Target, a bacterial dTTP/UTP pyrophosphatase: MKGLDKLGKIILASKSPRRKEILEKINLDFKVVPSNIIEDFDRTNPSVFVQICANEKAKKVSLANHKNYVIGADTVVVLNKKILGKPQDINESQKMLESLSGKVHKVFTGVSVQNIDKKIKKSFYCMTEVELNKISKEIIEYYIKNYNPCDKAGSYGIQDWFSSQIKKINGCYYNVMGLPLSKVFKCLFELSMNNLNTK

Starting minibinder: MDDIDLSKFSSDELLELLRILKKIINKYLDENWPLNEQPDAPDLEQSDDPYVRFFFRTYALAFRTYNEYKLQQQ

This is the structural model for those sequences.
Amino acid sequence: MKGLDKLGKIILASKSPRRKEILEKINLDFKVVPSNIIEDFDRTNPSVFVQICANEKAKKVSLANHKNYVIGADTVVVLNKKILGKPQDINESQKMLESLSGKVHKVFTGVSVQNIDKKIKKSFYCMTEVELNKISKEIIEYYIKNYNPCDKAGSYGIQDWFSSQIKKINGCYYNVMGLPLSKVFKCLFELSMNNLNTK
Amino acid sequence: MDDIDLSKFSSDELLELLRILKKIINKYLDENWPLNEQPDAPDLEQSDDPYVRFFFRTYALAFRTYNEYKLQQQ
């Protein structure tokens, strides 16, 4: 994308292969530098706290990379105002997917775009509703056994076999996957246009 | 950009501060916005209301300071 080339090489402050894959869809010139931020505590207000975490991830990487635009992100899954983390084991994974079965849950991703030298700090979030089919225990057991989803919040990946169990998405698919691509692109494009107005 | 210095507090003290600030922030957000209409966090860090600005900035600073301590212990 020629307009975004004016931003230079962007840094993704995330080790998530899904976020990397999402940015690759727009042919962004970027590299990955993980933040390694520790997320030790409960996040009961998801819209604010995903943005705080995304900001800290981007800031940590920005401090070592003053000239670059850095993107940080954080994603949580919410059912009935309760944040669903990564399950600790197969039993928790089973219970978590049973609780989501036949219901609507929300996925929040916070995003931060920072550049220290240019004194830029942009932050936003995206919420997406996901409705699941009613899913039998046998199907849940099959999914857990064959796809090992314990490394994901909510114990599923929207981009894998579990997509067969999704009834409806109201919002951004890529937000559920881990990065709201259209909002990220808009943010980057606006920054590139403002760069042309700099004396 | 830090309005206060948290470096003299232990990681346990920072955790307790984070818990208290989270309760205050959550109560404020619940009273003022539905969950899906809440403003972006940086806007609240720059709020015209000095109390809102203080709580959000202090939470962000405590979060950063706590993470710095935990990373140093590794």

All structures and outcomes here are computed predictions, assessed at the binding interface rather than measured.

## Round 1: Helix and loop

Problem: How does the binder fare with glycine in place of Leu29, tyrosine in place of Gln38 and histidine in place of Asp40?

Solution: It ranks worse than the starting design, which remains the parent sequence. Neither docks convincingly, so contacts offer no explanation.

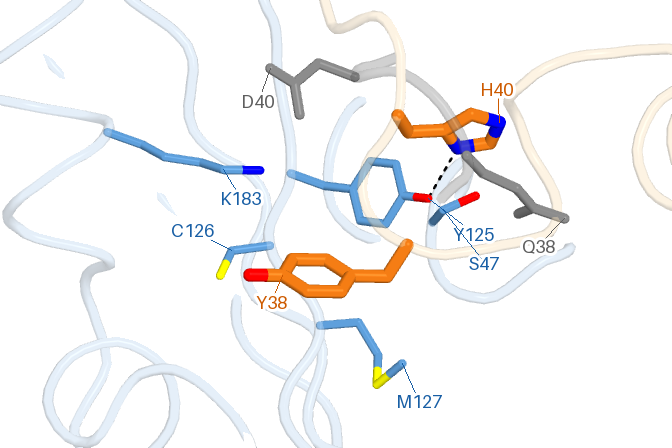
Tyr38 and His40 near target Ser47, Tyr125, Cys126, Met127 and Lys183, with the old binder overlaid on the new pose (old side chains gray, new orange, target blue). The close-ups each come from a single predicted structure, whose polar contacts are dashed; the discussion ignores those that don't recur across predictions.

## Round 2: Both helices

Problem: What about alanine in place of binder Leu29 and tryptophan in place of Phe56?

Solution: The pair scores below the parent and is dropped. The binder's placement stays uncertain.

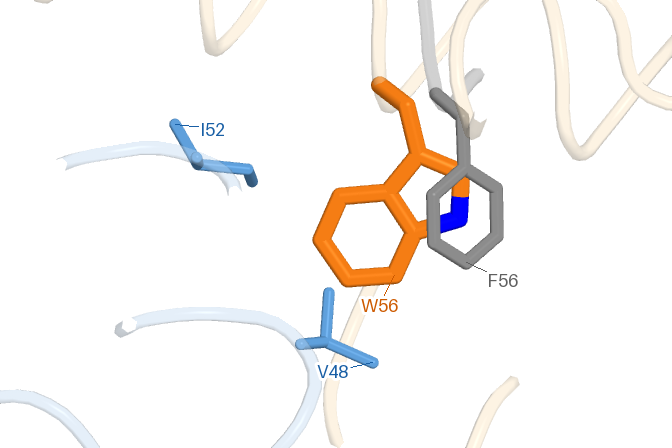
Tryptophan in place of Phe56, with target Val48 and Ile52.

## Round 3: Two polarity changes

Problem: Does the binder benefit from proline in place of Asp40 and glutamine in place of Phe56?

Solution: It comes out behind in the prediction, again without a reliable pose to interpret. The parent stays.

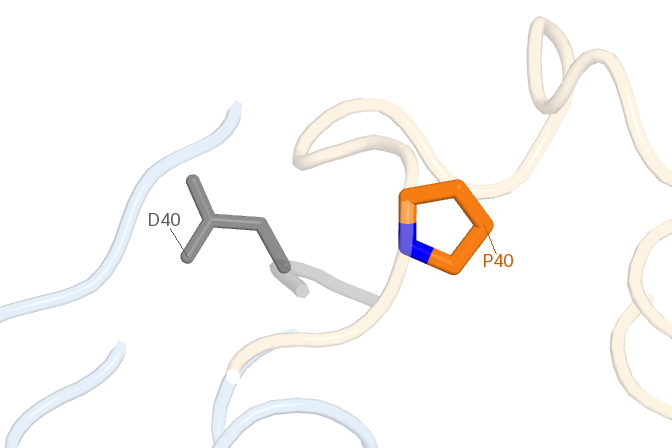
Proline in place of Asp40, with the old binder overlaid on the new pose.

## Round 4: Adding a charge

Problem: What does lysine in place of binder Leu35 do?

Solution: The ranking hardly moves. Docking remains unresolved, and leucine is kept.

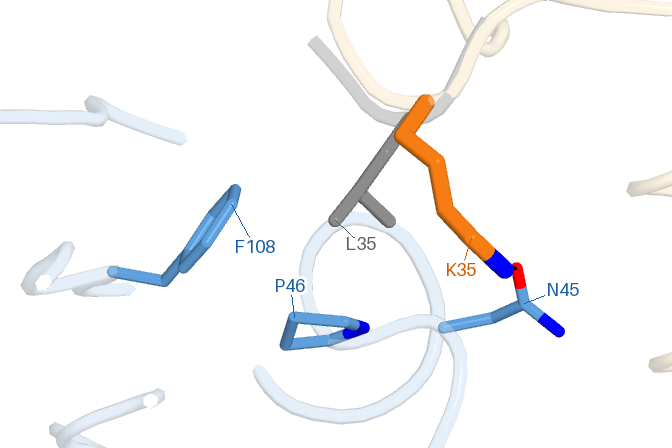
Lysine in place of Leu35, with target Asn45, Pro46 and Phe108.

## Round 5: The first helix

Problem: What follows from alanine in place of binder Asn32?

Solution: Predicted affinity rises sharply, and this becomes the parent sequence. A credible pose appears, although Ala32 makes no consistent target contact. Alanine suits helices better than asparagine, so it may steady this part of the binder.

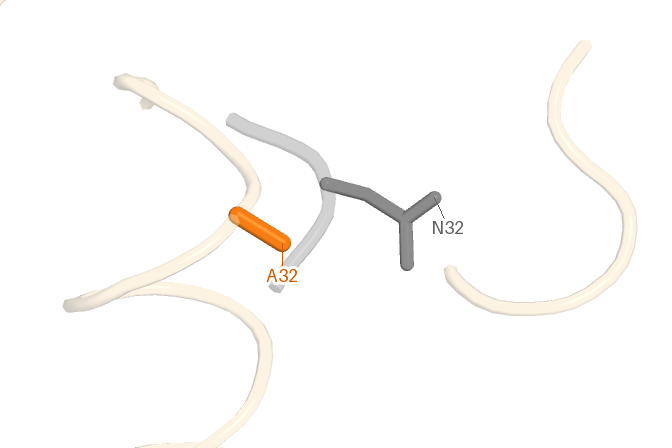
Alanine in place of Asn32, with no target residue close enough to draw.

## Round 6: Positions 32, 38 and 42

Problem: How does the binder respond to asparagine in place of Ala32, arginine in place of Gln38 and glycine in place of Pro42?

Solution: It ranks far worse and is discarded. The defined pose is lost, including Gln38's light touch on target Tyr125 and Met127 and Pro42's backbone hydrogen bond to target Gln51. Round 5 suggests Asn32 could be enough to cause this.

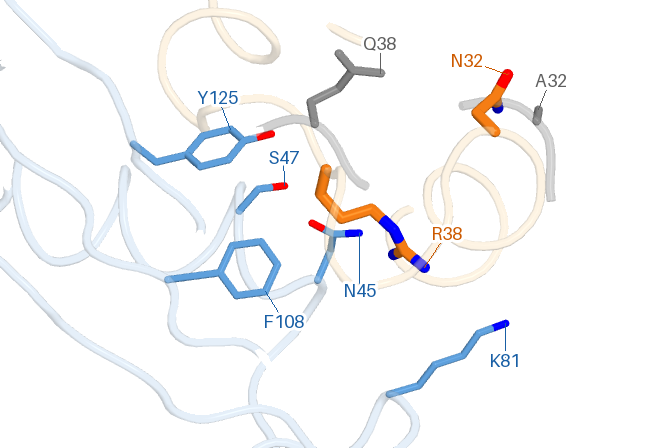
Arg38 and Asn32 laid onto the parent's pose, with target Asn45, Ser47, Lys81, Phe108 and Tyr125.

## Round 7: The connecting loop

Problem: What happens with glycine in place of binder Ala41, glycine in place of Pro42 and aspartate in place of Glu45?

Solution: The trio comes out ahead in the prediction and is carried forward. Position 41 stops packing against target Tyr125 but retains their backbone hydrogen bond. Gly42 still bonds to target Gln51, and Asp45 preserves the salt bridge to target Lys121. Flexible glycines may ease the loop's fit, though no mutation is isolated.

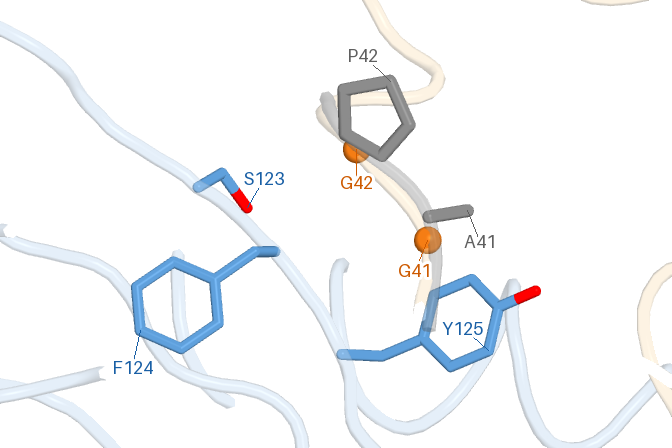
Glycines in place of Ala41 and Pro42, with target Ser123, Phe124 and Tyr125.

## Round 8: Polar replacements

Problem: Where does the binder rank with aspartate in place of Ser11, glutamine in place of Asn67 and asparagine in place of Leu71?

Solution: It scores far above the parent and replaces it. Position 11 has no stable contact either way. Gln67 keeps the hydrogen bond to target Ile38's backbone but stops packing on target Ile37, while Asn71 only grazes Ile38, where leucine packed.

Elsewhere, binder Lys22 shifts from target Asp42 and Arg43 to Phe41, which binder Leu15 leaves. Binder Ala32 gains a backbone hydrogen bond to target Asn45, and Trp33 settles against target Pro46. This reseating may explain the shared gain.

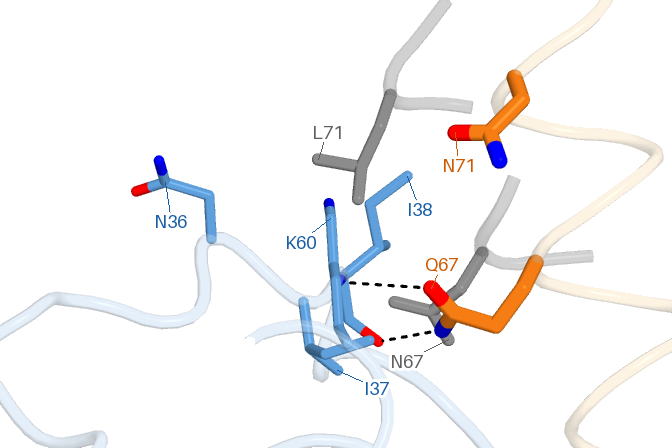
Glutamine in place of Asn67 and asparagine in place of Leu71, with target Asn36, Ile37, Ile38 and Lys60.

## Round 9: The second helix

Problem: Do phenylalanine in place of binder Tyr51 and arginine in place of Gln72 matter?

Solution: The design ranks better, and both are kept. Neither position steadily touches the target, suggesting an indirect effect. Binder Lys22 gains a salt bridge to target Asp42, and binder Asp40 and Phe63 now pack on target Cys126 and Glu39, respectively. Binder Gln67 loses its packing on target Ile38.

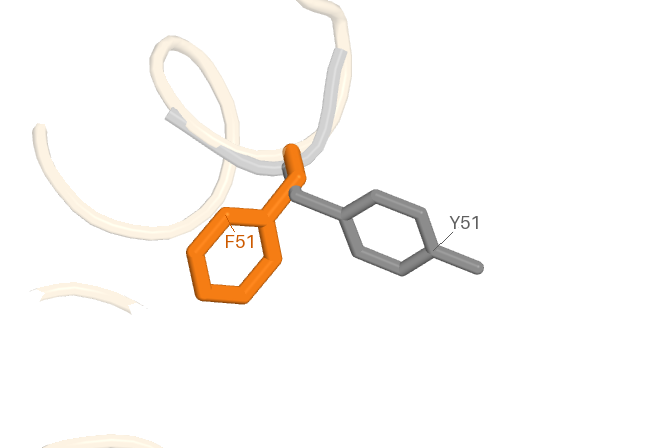
Phenylalanine in place of Tyr51, with no target residue close enough to draw.

## Round 10: A longer side chain

Problem: What is the effect of glutamine in place of binder Ala60?

Solution: Predicted affinity holds about level, so alanine stays. Both residues pack against target Ile52. Binder Arg64 gains a salt bridge to target Glu56 while Phe63 loses touch with target Glu39, changes that may cancel.

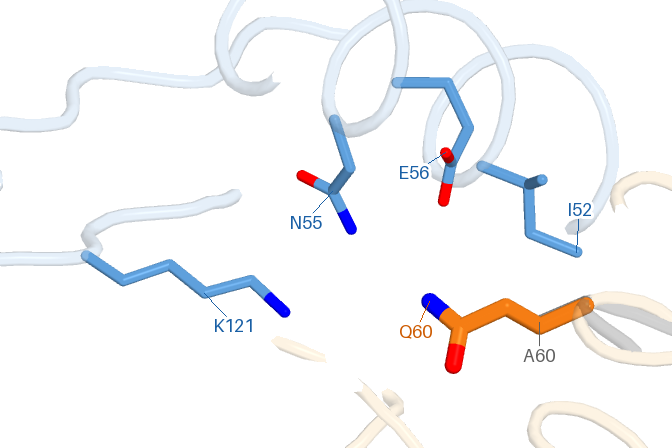
Glutamine in place of Ala60, with target Ile52, Asn55, Glu56 and Lys121.

## Round 11: Leucine and two rings

Problem: How do leucine in place of binder Ala32, histidine in place of Arg64 and phenylalanine in place of Gln67 perform?

Solution: Together they score below the parent, which stands. His64 hydrogen-bonds to target Glu56 and removes a like-charge approach to target Lys59. However, Leu32 loses the backbone bond to target Asn45, and Phe67's side chain cannot hydrogen-bond to target Ile38. The salt bridge from binder Lys22 also goes, so lost polar contacts plausibly outweigh the gains.

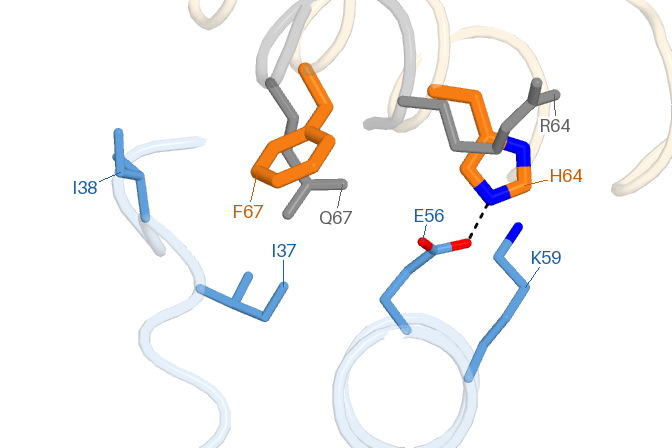
Histidine in place of Arg64 and phenylalanine in place of Gln67, with target Ile37, Ile38, Glu56 and Lys59.

## Round 12: Aromatic to aliphatic

Problem: What results from isoleucine in place of binder Phe56 and leucine in place of Phe63?

Solution: Predicted affinity falls steeply, and both phenylalanines stay. Phe63 spans target Ile37, Glu39, Phe41, Phe49, Ile52, Cys53 and Glu56, whereas leucine reaches only Phe41. Ile56 keeps target Ile52 but loses Gln51, and binder Tyr66 loses its bond to target Asp40's backbone. The smaller side chains probably underfill this largely hydrophobic surface.

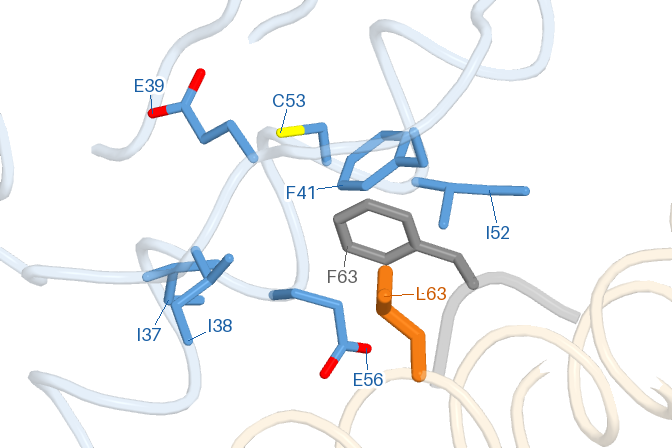
Leucine in place of Phe63, with target Ile37, Ile38, Glu39, Phe41, Ile52, Cys53 and Glu56.

## Round 13: Amide to hydrocarbon

Problem: How does leucine in place of binder Asn36 compare?

Solution: It comes out behind in the prediction and is not kept. Asparagine hydrogen-bonds to target Asn45 and Ser47 and packs against Pro46 and Phe108. Leucine packs on target Asn45 and Val48 and bonds to Ser47 and Tyr125 through its backbone alone. The site appears to prefer a side chain that can hydrogen-bond.

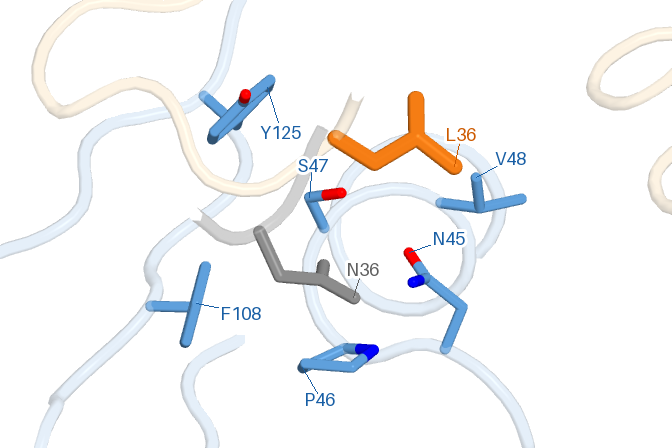
Leucine in place of Asn36, with target Asn45, Pro46, Ser47, Val48, Phe108 and Tyr125.

## Round 14: Positions 32, 39 and 62

Problem: What about asparagine in place of binder Ala32, tryptophan in place of Pro39 and lysine in place of Ala62?

Solution: The variant ranks far worse and no longer docks reliably, so the parent stays. In the parent, Ala32 and Pro39 make backbone bonds to target Asn45 and Met127, respectively, and Ala62 packs on target Phe41. Bulkier residues may crowd these sites, but Asn32 is again a sufficient suspect.

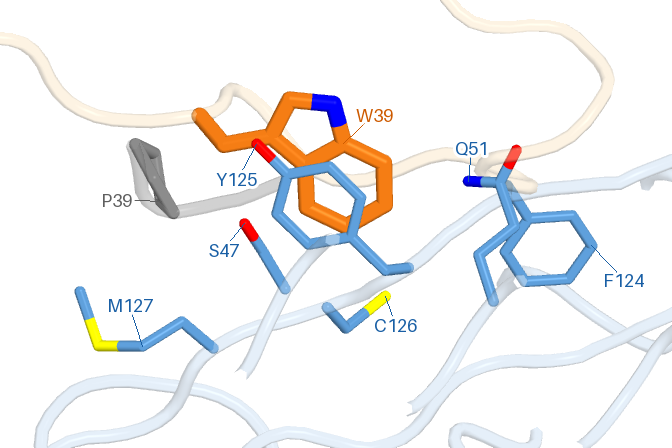
Tryptophan in place of Pro39, laid onto the parent's pose, with target Ser47, Gln51, Phe124, Tyr125, Cys126 and Met127.

## Round 15: Removing a charge

Problem: What changes with asparagine in place of binder Glu37?

Solution: It scores about the same, and glutamate is retained. The salt bridge to target Lys106 becomes a hydrogen bond, suggesting that a neutral polar partner suffices.

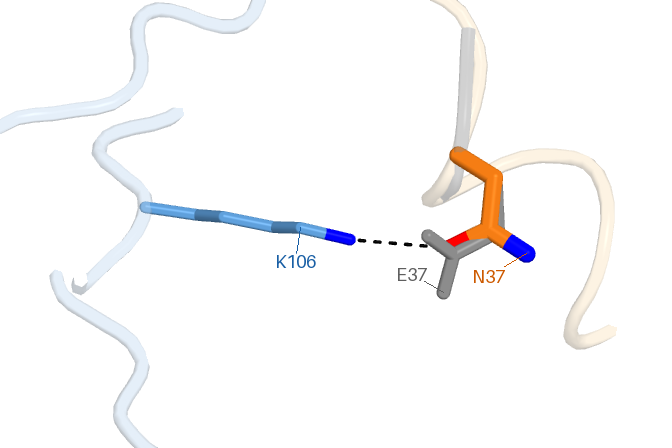
Asparagine in place of Glu37, with target Lys106.

## What this target wants

The best design, from round 9, ranks far above the start and combines the mutations of rounds 5, 7, 8 and 9: MDDIDLSKFSDDELLELLRILKKIINKYLDEAWPLNEQPDGGDLDQSDDPFVRFFFRTYALAFRTYQEYKNRQQ

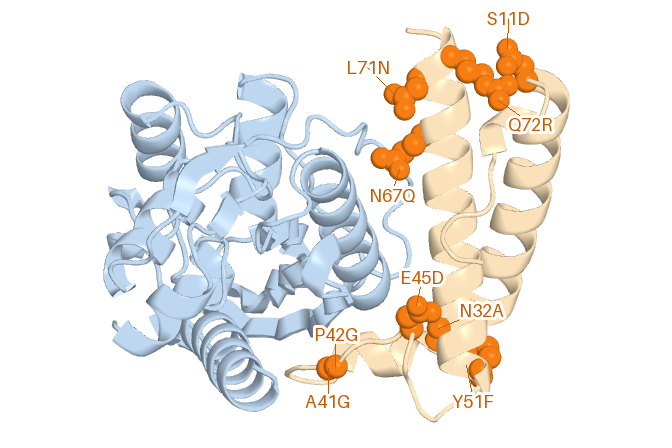
The final complex, target pale blue and binder pale orange, with side chains that differ from the start as orange spheres.

The predictions favor an aromatic face on the binder's second helix. Phe55, Phe56, Tyr59 and Phe63 cover the target's hydrophobic patch around Phe41, Val48, Phe49 and Ile52. Beside it, binder Tyr66 and Gln67 hydrogen-bond to the backbone of target Asp40 and Ile38, respectively.

They also favor a binder loop, with glycines at 41 and 42, whose backbone pairs with target Ser123, Tyr125 and Met127. The binder's first helix does best with alanine at 32 and a hydrogen-bonding asparagine at 36, facing target Asn45 and Ser47. Modelled salt bridges join binder Asp2, Lys22, Glu37 and Asp40 to target Lys121, Asp42, Lys106 and Lys183, respectively, though the charge at 37 seems optional.

On these predictions, avoid asparagine at binder position 32, leucine at 36, and shrinking Phe56 and Phe63 together.